Researcher: The target is the small subunit of nitrite reductase (NADH) from Streptomycetaceae.

Target sequence: MKLEISHDDDWLPICDTAALTPGRGMAALLPDGRQAALFRDRRGRLYAIDNRDPFTGAQVLSRGLIGSADGRTFVASPLLKQRFDLETGRCLDDDAVAVAVYPVRAS

Starting nanobody, numbered sequentially rather than by an antibody scheme: QLQLVESGGGLVQAGGSMRLSCAASGSIIGYAFGWHRQAPGKQRELVAAIVDDYVEYDDSVKGRFTISRDNTKNTVYLQMNSLKVEDTAVYYCARYKGGGEPGGNYWGQGTQVTVSS

Predicted starting complex, target first:
Amino acid sequence: MKLEISHDDDWLPICDTAALTPGRGMAALLPDGRQAALFRDRRGRLYAIDNRDPFTGAQVLSRGLIGSADGRTFVASPLLKQRFDLETGRCLDDDAVAVAVYPVRAS
Amino acid sequence: QLQLVESGGGLVQAGGSMRLSCAASGSIIGYAFGWHRQAPGKQRELVAAIVDDYVEYDDSVKGRFTISRDNTKNTVYLQMNSLKVEDTAVYYCARYKGGGEPGGNYWGQGTQVTVSS
């Protein structure tokens, strides 16, 4: 199955879903130069968020640790450990901060 | 109030090397630090970041720049090798706030690095 993300009203094929190991993120370069961080959870659900950590500017969220709390699946930045909700992009540790979320599908 | 003072900037020929220092007025242990740069007419951008033994680099400097620290001197370093004209910028040291800390990041005043061809 092909993992696709929605960007500027287009569905972009990124990789085979089998390339995405549960709990291990992958970065994908988008046509506009931004990077998406791609994740699959243990239940097989797919996520795509911006790869840029807004606290440092580093493109590192795909290398973060995936976890869950109170029914929320998140990734923790490897630098500052701030947690980003993979569904909403909101920072669980700072209400004022969020990252972009990309719609994602398997086709 | 934490203070950060950058030093070590100056003029260097392309292909040369330079080491920047960021002296902190307090302990750096357990805090994340970064080097950012701002070229004329551009936005400030991340160059490198460090926390404990974890380091990250912008792709444009990977393999050429090394971030490091000396906890006994409360100092963070940026070793810059194989310098290019496009590395010309004001370089700023930052200590990032942690999760749950109030306020913003701490920034130094910057040090100019100019790479001539």

Modeller: Every structure and outcome here is a computed prediction, with no experimental confirmation.

Researcher: The first trial swaps binder Tyr54→Leu, in CDR2. Does it gain or lose affinity?

Modeller: It loses predicted affinity, so the start remains the current lead. Neither design docks reliably, leaving no contacts to explain the loss.

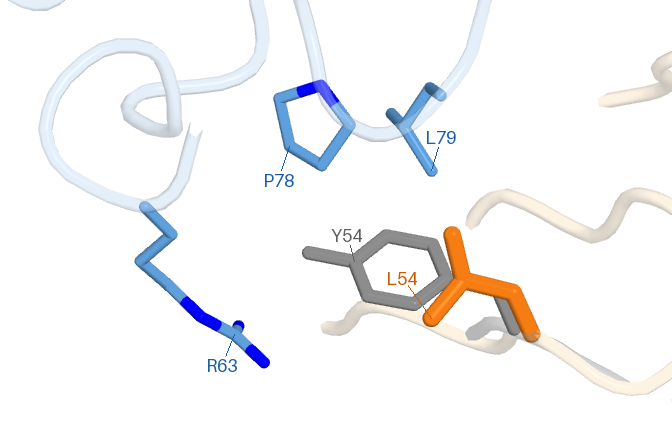
Tyr54→Leu near target Arg63, Pro78 and Leu79, with the old side chain gray, the new one orange and target residues blue. Only one of the repeated predictions is pictured each time, with dashes for its possible hydrogen bonds; the description keeps to bonds found in a majority of the models.

Researcher: Do Glu56→Tyr in CDR2, with Tyr96→His and Gly98→Gln in CDR3, make a weaker binder?

Modeller: Yes, it is predicted to be weaker. The placement stays uncertain, and no single swap can be blamed.

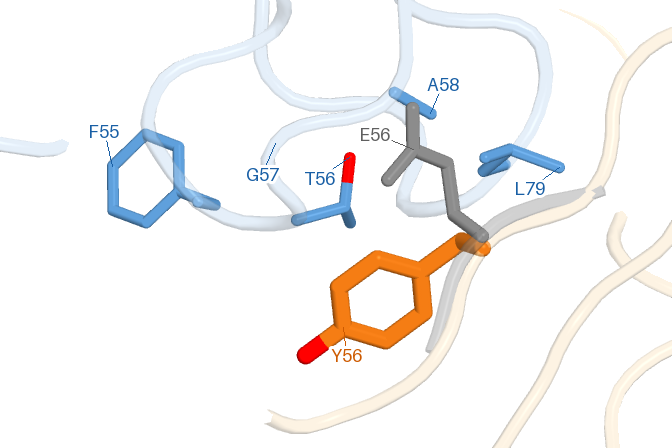
Glu56→Tyr, with the old binder laid onto the new pose, near target Phe55, Thr56, Gly57, Ala58 and Leu79.

Researcher: Imagine only Lys97→Tyr, in CDR3. How would affinity compare?

Modeller: It is modelled as lower. A flexible, positive side chain becomes a neutral ring, but without a dependable pose the cause is unclear.

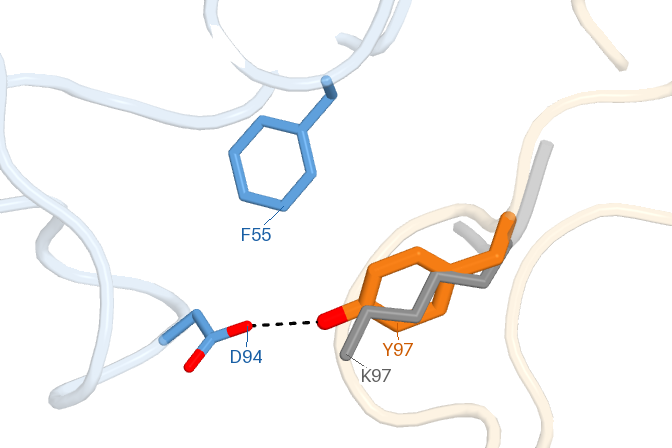
Lys97→Tyr near target Phe55 and Asp94.

Researcher: Does Gly98→Tyr, next along that loop, gain or lose affinity?

Modeller: Neither; predicted affinity is about the same. Adding a large ring leaves the docking unresolved, and the start is still the current lead.

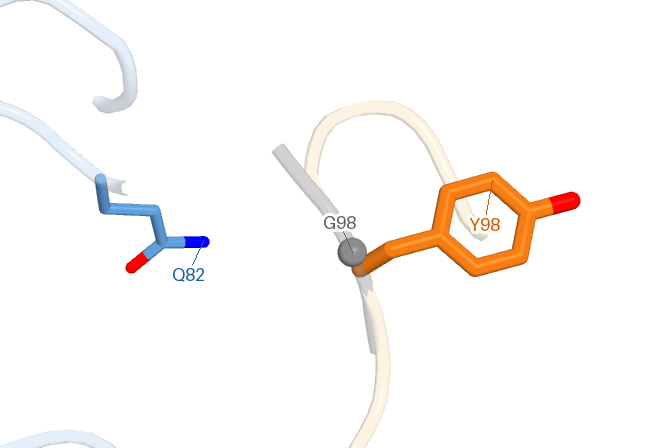
Gly98→Tyr near target Gln82.

Researcher: Does Tyr54→Phe weaken the binder?

Modeller: It is predicted to bind far more strongly, in fact, and becomes the current lead. A well-defined pose appears, with binder Phe54 nestled against target Val60, Arg63, Pro78 and Leu79. The swap removes only a hydroxyl, which suggests that this largely nonpolar patch suits a ring with no polar tip to bury.

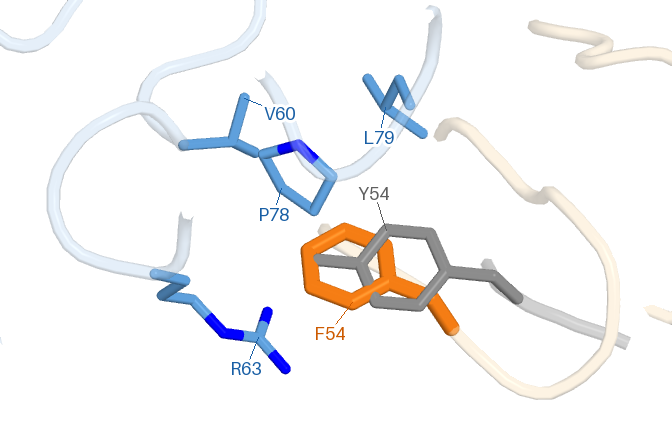
Tyr54→Phe among target Val60, Arg63, Pro78 and Leu79.

Researcher: Suppose the current lead takes Val51→Thr, in CDR2. How would it compare?

Modeller: Its computed affinity is far lower. Binder Val51 rests on target Leu79, whereas the variant has no reliable placement. Threonine has nearly the same shape but trades a methyl for a hydroxyl, so polarity beside that leucine is the likely problem.

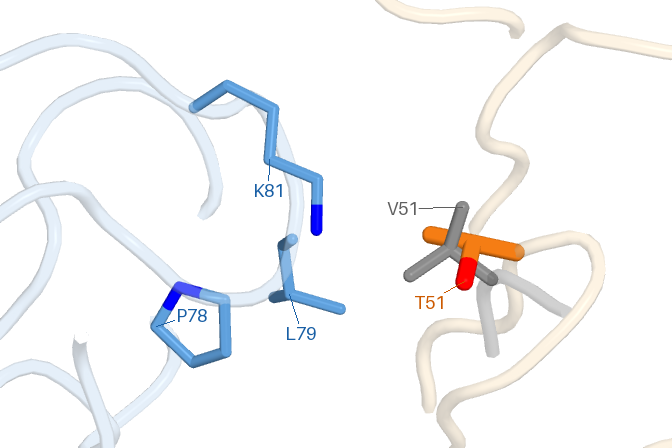
Val51→Thr near target Pro78, Leu79 and Lys81.

Researcher: Does Tyr96→Asn gain or lose affinity?

Modeller: It loses a great deal of predicted affinity. Binder Tyr96 lies against target Thr56 and Leu80, and with asparagine the docking becomes uncertain. A short polar amide probably cannot replace the ring's broad packing surface.

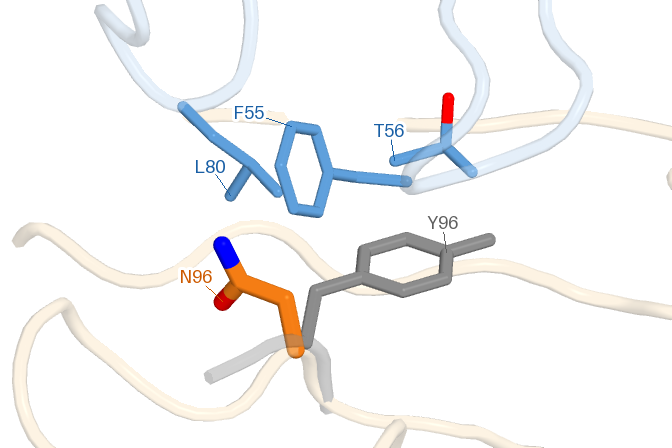
Tyr96→Asn, with the variant laid onto the earlier design's pose, near target Phe55, Thr56 and Leu80.

Researcher: Is the binder weaker with Val51→Met?

Modeller: Not weaker, just about equivalent in the prediction, so valine stays. Both side chains contact target Leu79. Set beside the threonine result, this suggests that nonpolar character matters more here than exact shape.

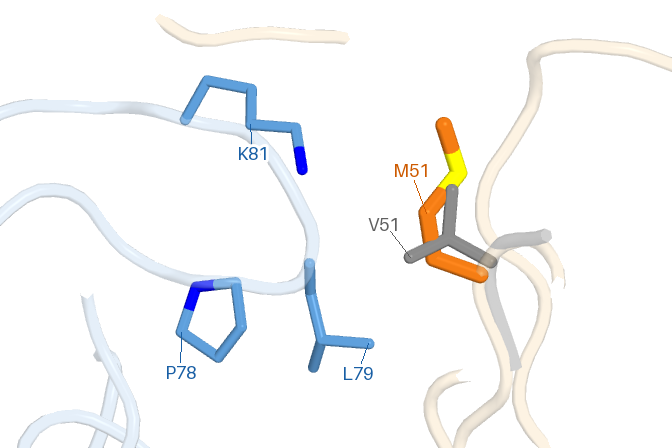
Val51→Met near target Pro78, Leu79 and Lys81.

Researcher: Imagine Glu56→Tyr alone on the current lead. How would affinity compare?

Modeller: It is predicted to be far higher, and the swap is carried forward. Binder Glu56 touches target Val60 and forms a salt bridge with Arg63; tyrosine gives up the bridge and spreads across target Ala58, Gln59 and Val60. Wider packing on this loop plausibly outweighs a charge pair that competes with water. The earlier losing trial with this swap had two other changes and lacked binder Phe54.

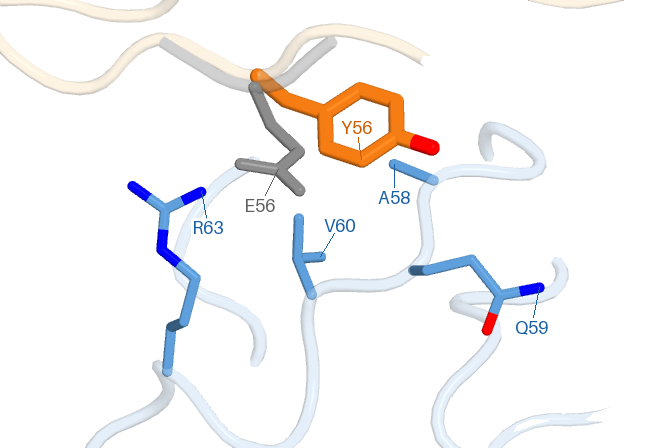
Glu56→Tyr beside target Ala58, Gln59, Val60 and Arg63.

Researcher: Does Ala49→Ile, in CDR2, gain or lose affinity?

Modeller: Modelled affinity falls sharply. Binder Ala49 already reaches target Leu79 with just a methyl group, and the variant cannot be placed with confidence. The larger, branched side chain may crowd a close fit.

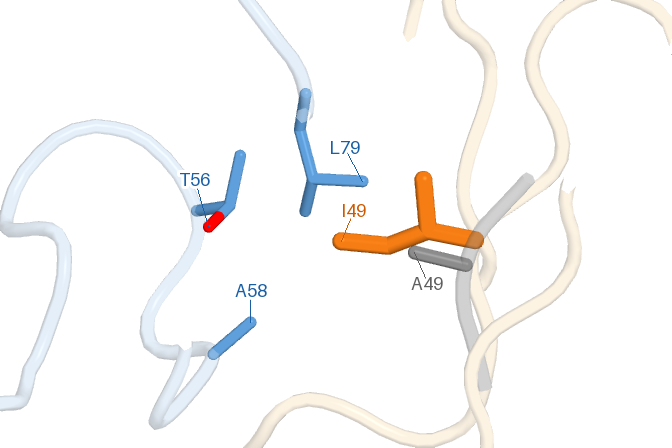
Ala49→Ile near target Thr56, Ala58 and Leu79.

Researcher: Does Gly98→Ser make a weaker binder?

Modeller: No, predicted binding is about equal, and the current lead stands. Neither residue keeps a consistent contact with the target, which fits the lack of effect.

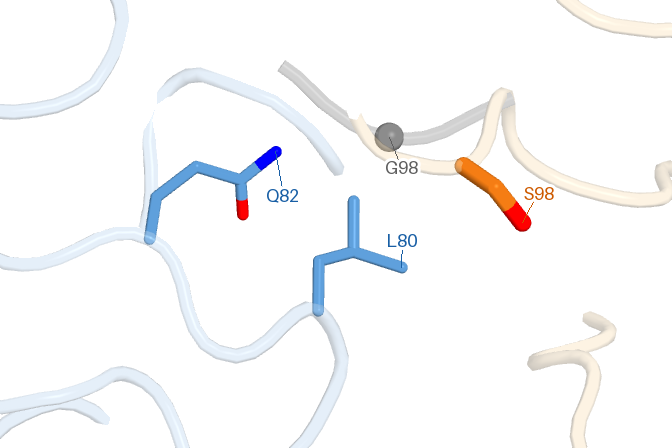
Gly98→Ser near target Leu80 and Gln82.

Researcher: Picture Ala32→Val in CDR1, together with Gly98→Gln and Gly99→Pro in CDR3. How would that compare?

Modeller: Predicted affinity is higher, and all three enter the current lead. Binder Ala32 only grazes target Leu79 and Leu80, while valine sits firmly against both. Binder Gln98 gains a faint contact with target Leu80, and proline presses on target Gln82, which glycine merely brushed. Fuller packing or a stiffer loop could help, but the trial does not separate the contributions.

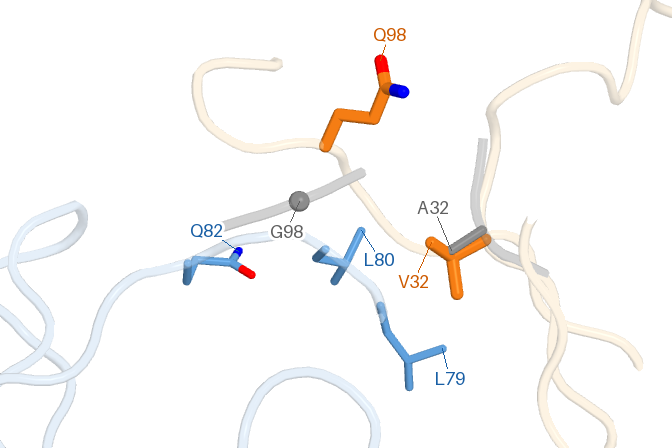
Ala32→Val and Gly98→Gln near target Leu79, Leu80 and Gln82.

Researcher: Does Phe54→Tyr gain or lose affinity in this background?

Modeller: It loses predicted affinity. The ring keeps target Pro78 and Leu79 but leaves Val60 and Arg63, and binder Val55 loses its backbone hydrogen bond to that arginine. Binder Tyr56 gains a hydrogen bond to the backbone of target Gln59, while binder Lys62 comes near the similarly positive target Arg63. Accommodating the hydroxyl seems to shift the interface unfavorably overall.

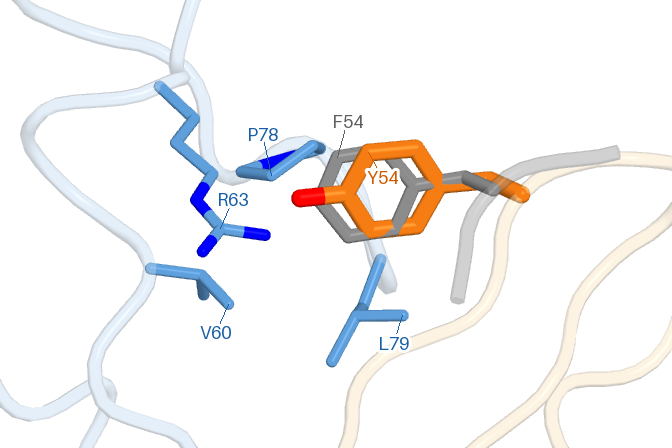
Phe54→Tyr near target Val60, Arg63, Pro78 and Leu79.

Researcher: Would Val32→Ile weaken binding?

Modeller: Yes, predicted binding is far weaker. Isoleucine still meets target Leu79 and Leu80, but binder Ala49 parts from the first and binder Tyr96 from the second. The hydrogen bond between binder Val55 and target Arg63 also disappears. One extra carbon may be enough to prop the surfaces apart.

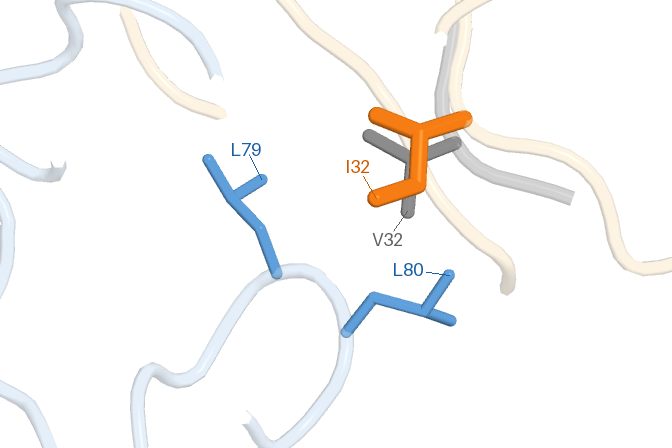
Val32→Ile beside target Leu79 and Leu80.

Researcher: Imagine Ala49→Ile, Val51→Asn and Tyr56→Ser together. Where would affinity stand?

Modeller: Far below the current lead's, as computed. Isoleucine adds target Thr56 and Ala58 to the Leu79 contact, while asparagine trades packing on Leu79 for a hydrogen bond to the backbone of target Pro78. Serine only skims target Gln59, Val60 and Arg63, and binder framework residue Leu46 loses target Gly57. The new contacts apparently do not repay the lost packing, though the blame cannot be divided among the swaps.

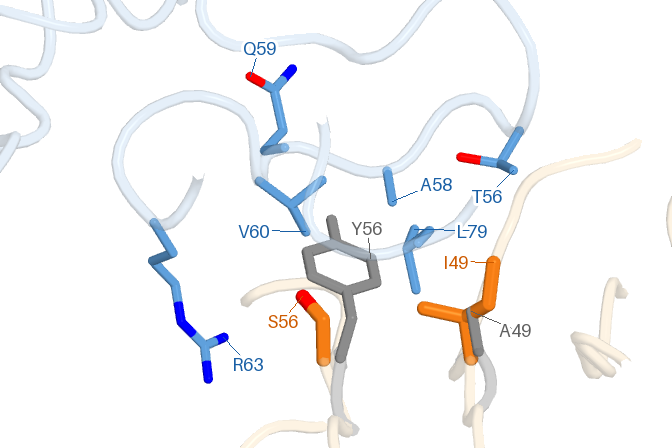
Tyr56→Ser and Ala49→Ile near target Thr56, Ala58, Gln59, Val60, Arg63 and Leu79.

Researcher: Does Phe54→Gly gain or lose affinity?

Modeller: It loses heavily in the prediction. All the ring's contacts vanish, as do those of binder Val32 with target Leu79, binder Leu46 with target Gly57, and binder Val55 with target Arg63. Binder Lys97 now meets target Phe55 and forms a salt bridge with Asp94, and binder Pro99 reaches target Asp93. This rearrangement suggests that the ring helps orient the whole binder.

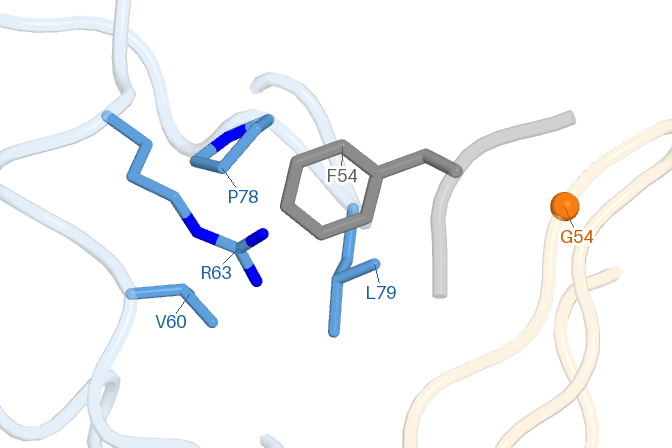
Phe54→Gly near target Val60, Arg63, Pro78 and Leu79.

Researcher: Do Phe54→Leu, Tyr96→His and Pro99→Leu together make a weaker binder?

Modeller: Yes, it is expected to be far weaker. Binder Leu54 holds target Pro78 and Leu79 but misses Val60 and Arg63. Histidine keeps tyrosine's contacts with target Thr56 and Leu80, binder Leu99 meets target Asp93 instead of Gln82, and binder Ala49 loses target Leu79. Reduced coverage at position 54 may contribute, but it is not isolated here.

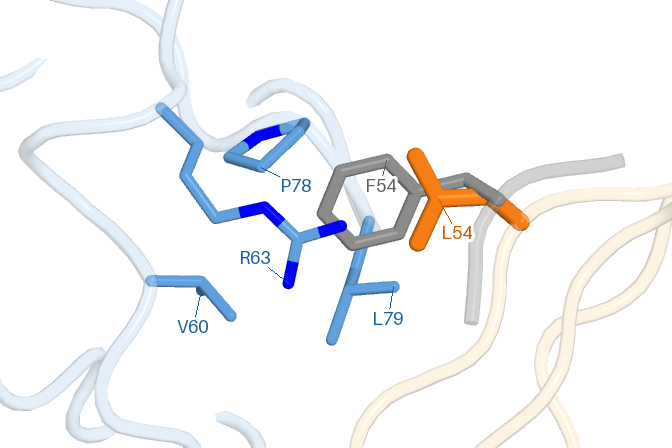
Phe54→Leu near target Val60, Arg63, Pro78 and Leu79.

Researcher: Suppose Pro99→Leu is the only difference. How would affinity compare?

Modeller: Predicted affinity is roughly unchanged, so proline stays. Leucine keeps target Gln82 and adds Lys81 and Asp93 without benefit. Proline's rigidity therefore seems dispensable, and the preceding loss more likely comes from the other swaps or their combination.

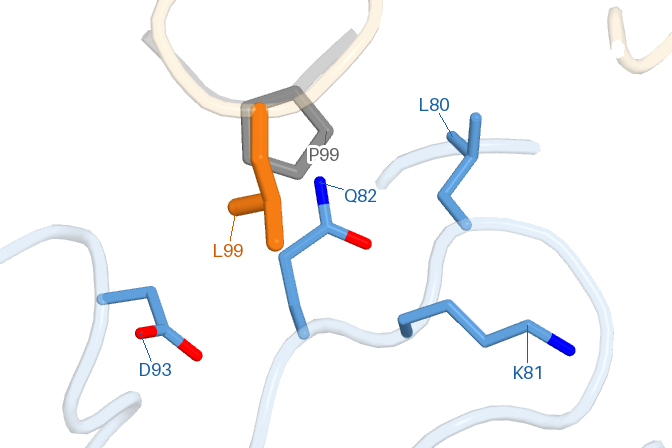
Pro99→Leu near target Leu80, Lys81, Gln82 and Asp93.

Researcher: Does Tyr96→Trp gain or lose affinity?

Modeller: Neither; modelled affinity is about conserved, and tyrosine stays. Tryptophan retains target Thr56 and Leu80 and adds a hydrogen bond to the backbone of target Phe55. However, binder Leu46 loses target Gly57 and binder Pro99 loses target Gln82, so the changes may cancel.

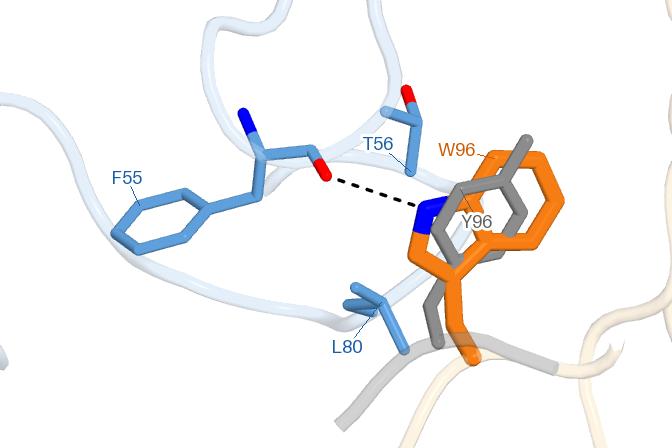
Tyr96→Trp beside target Phe55, Thr56 and Leu80.

Researcher: Which design ranks best overall?

Modeller: The one carrying Ala32→Val, Tyr54→Phe, Glu56→Tyr, Gly98→Gln and Gly99→Pro. It has a confidently modelled interface and far better predicted binding than the start.

Its sequence: QLQLVESGGGLVQAGGSMRLSCAASGSIIGYVFGWHRQAPGKQRELVAAIVDDFVYYDDSVKGRFTISRDNTKNTVYLQMNSLKVEDTAVYYCARYKQPGEPGGNYWGQGTQVTVSS

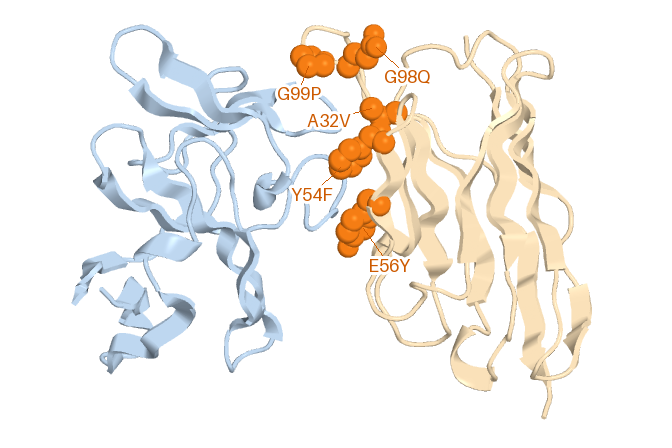
The whole final complex, with the target pale blue, the binder pale orange and side chains that differ from the start as orange spheres.

Researcher: What does this target want from a binder?

Modeller: The predictions favor closely fitted, mostly nonpolar packing on the target loops spanning Thr56 to Val60 and Pro78 to Leu80. Aromatic rings on the binder carry much of it. Phenylalanine at 54 covers target Val60, Arg63, Pro78 and Leu79; tyrosine at 56 lies along target Ala58 to Val60; and tyrosine or tryptophan at 96 meets target Thr56 and Leu80.

Around target Leu79, the predictions favor a small alanine at binder position 49, valine at 32, and nonpolar valine or methionine at 51. Binder Leu46 against target Gly57 and Ala58, and the backbone hydrogen bond from binder Val55 to the target's helical Arg63, complete the fit. Binder positions 98 and 99 appear more tolerant.

They disfavor extra bulk at binder positions 32 and 49, a polar group at 51, a hydroxyl or loss of the ring at 54, and a short polar side chain at 96. An added hydrogen bond or salt bridge brings no predicted gain in these trials when packing is lost alongside it.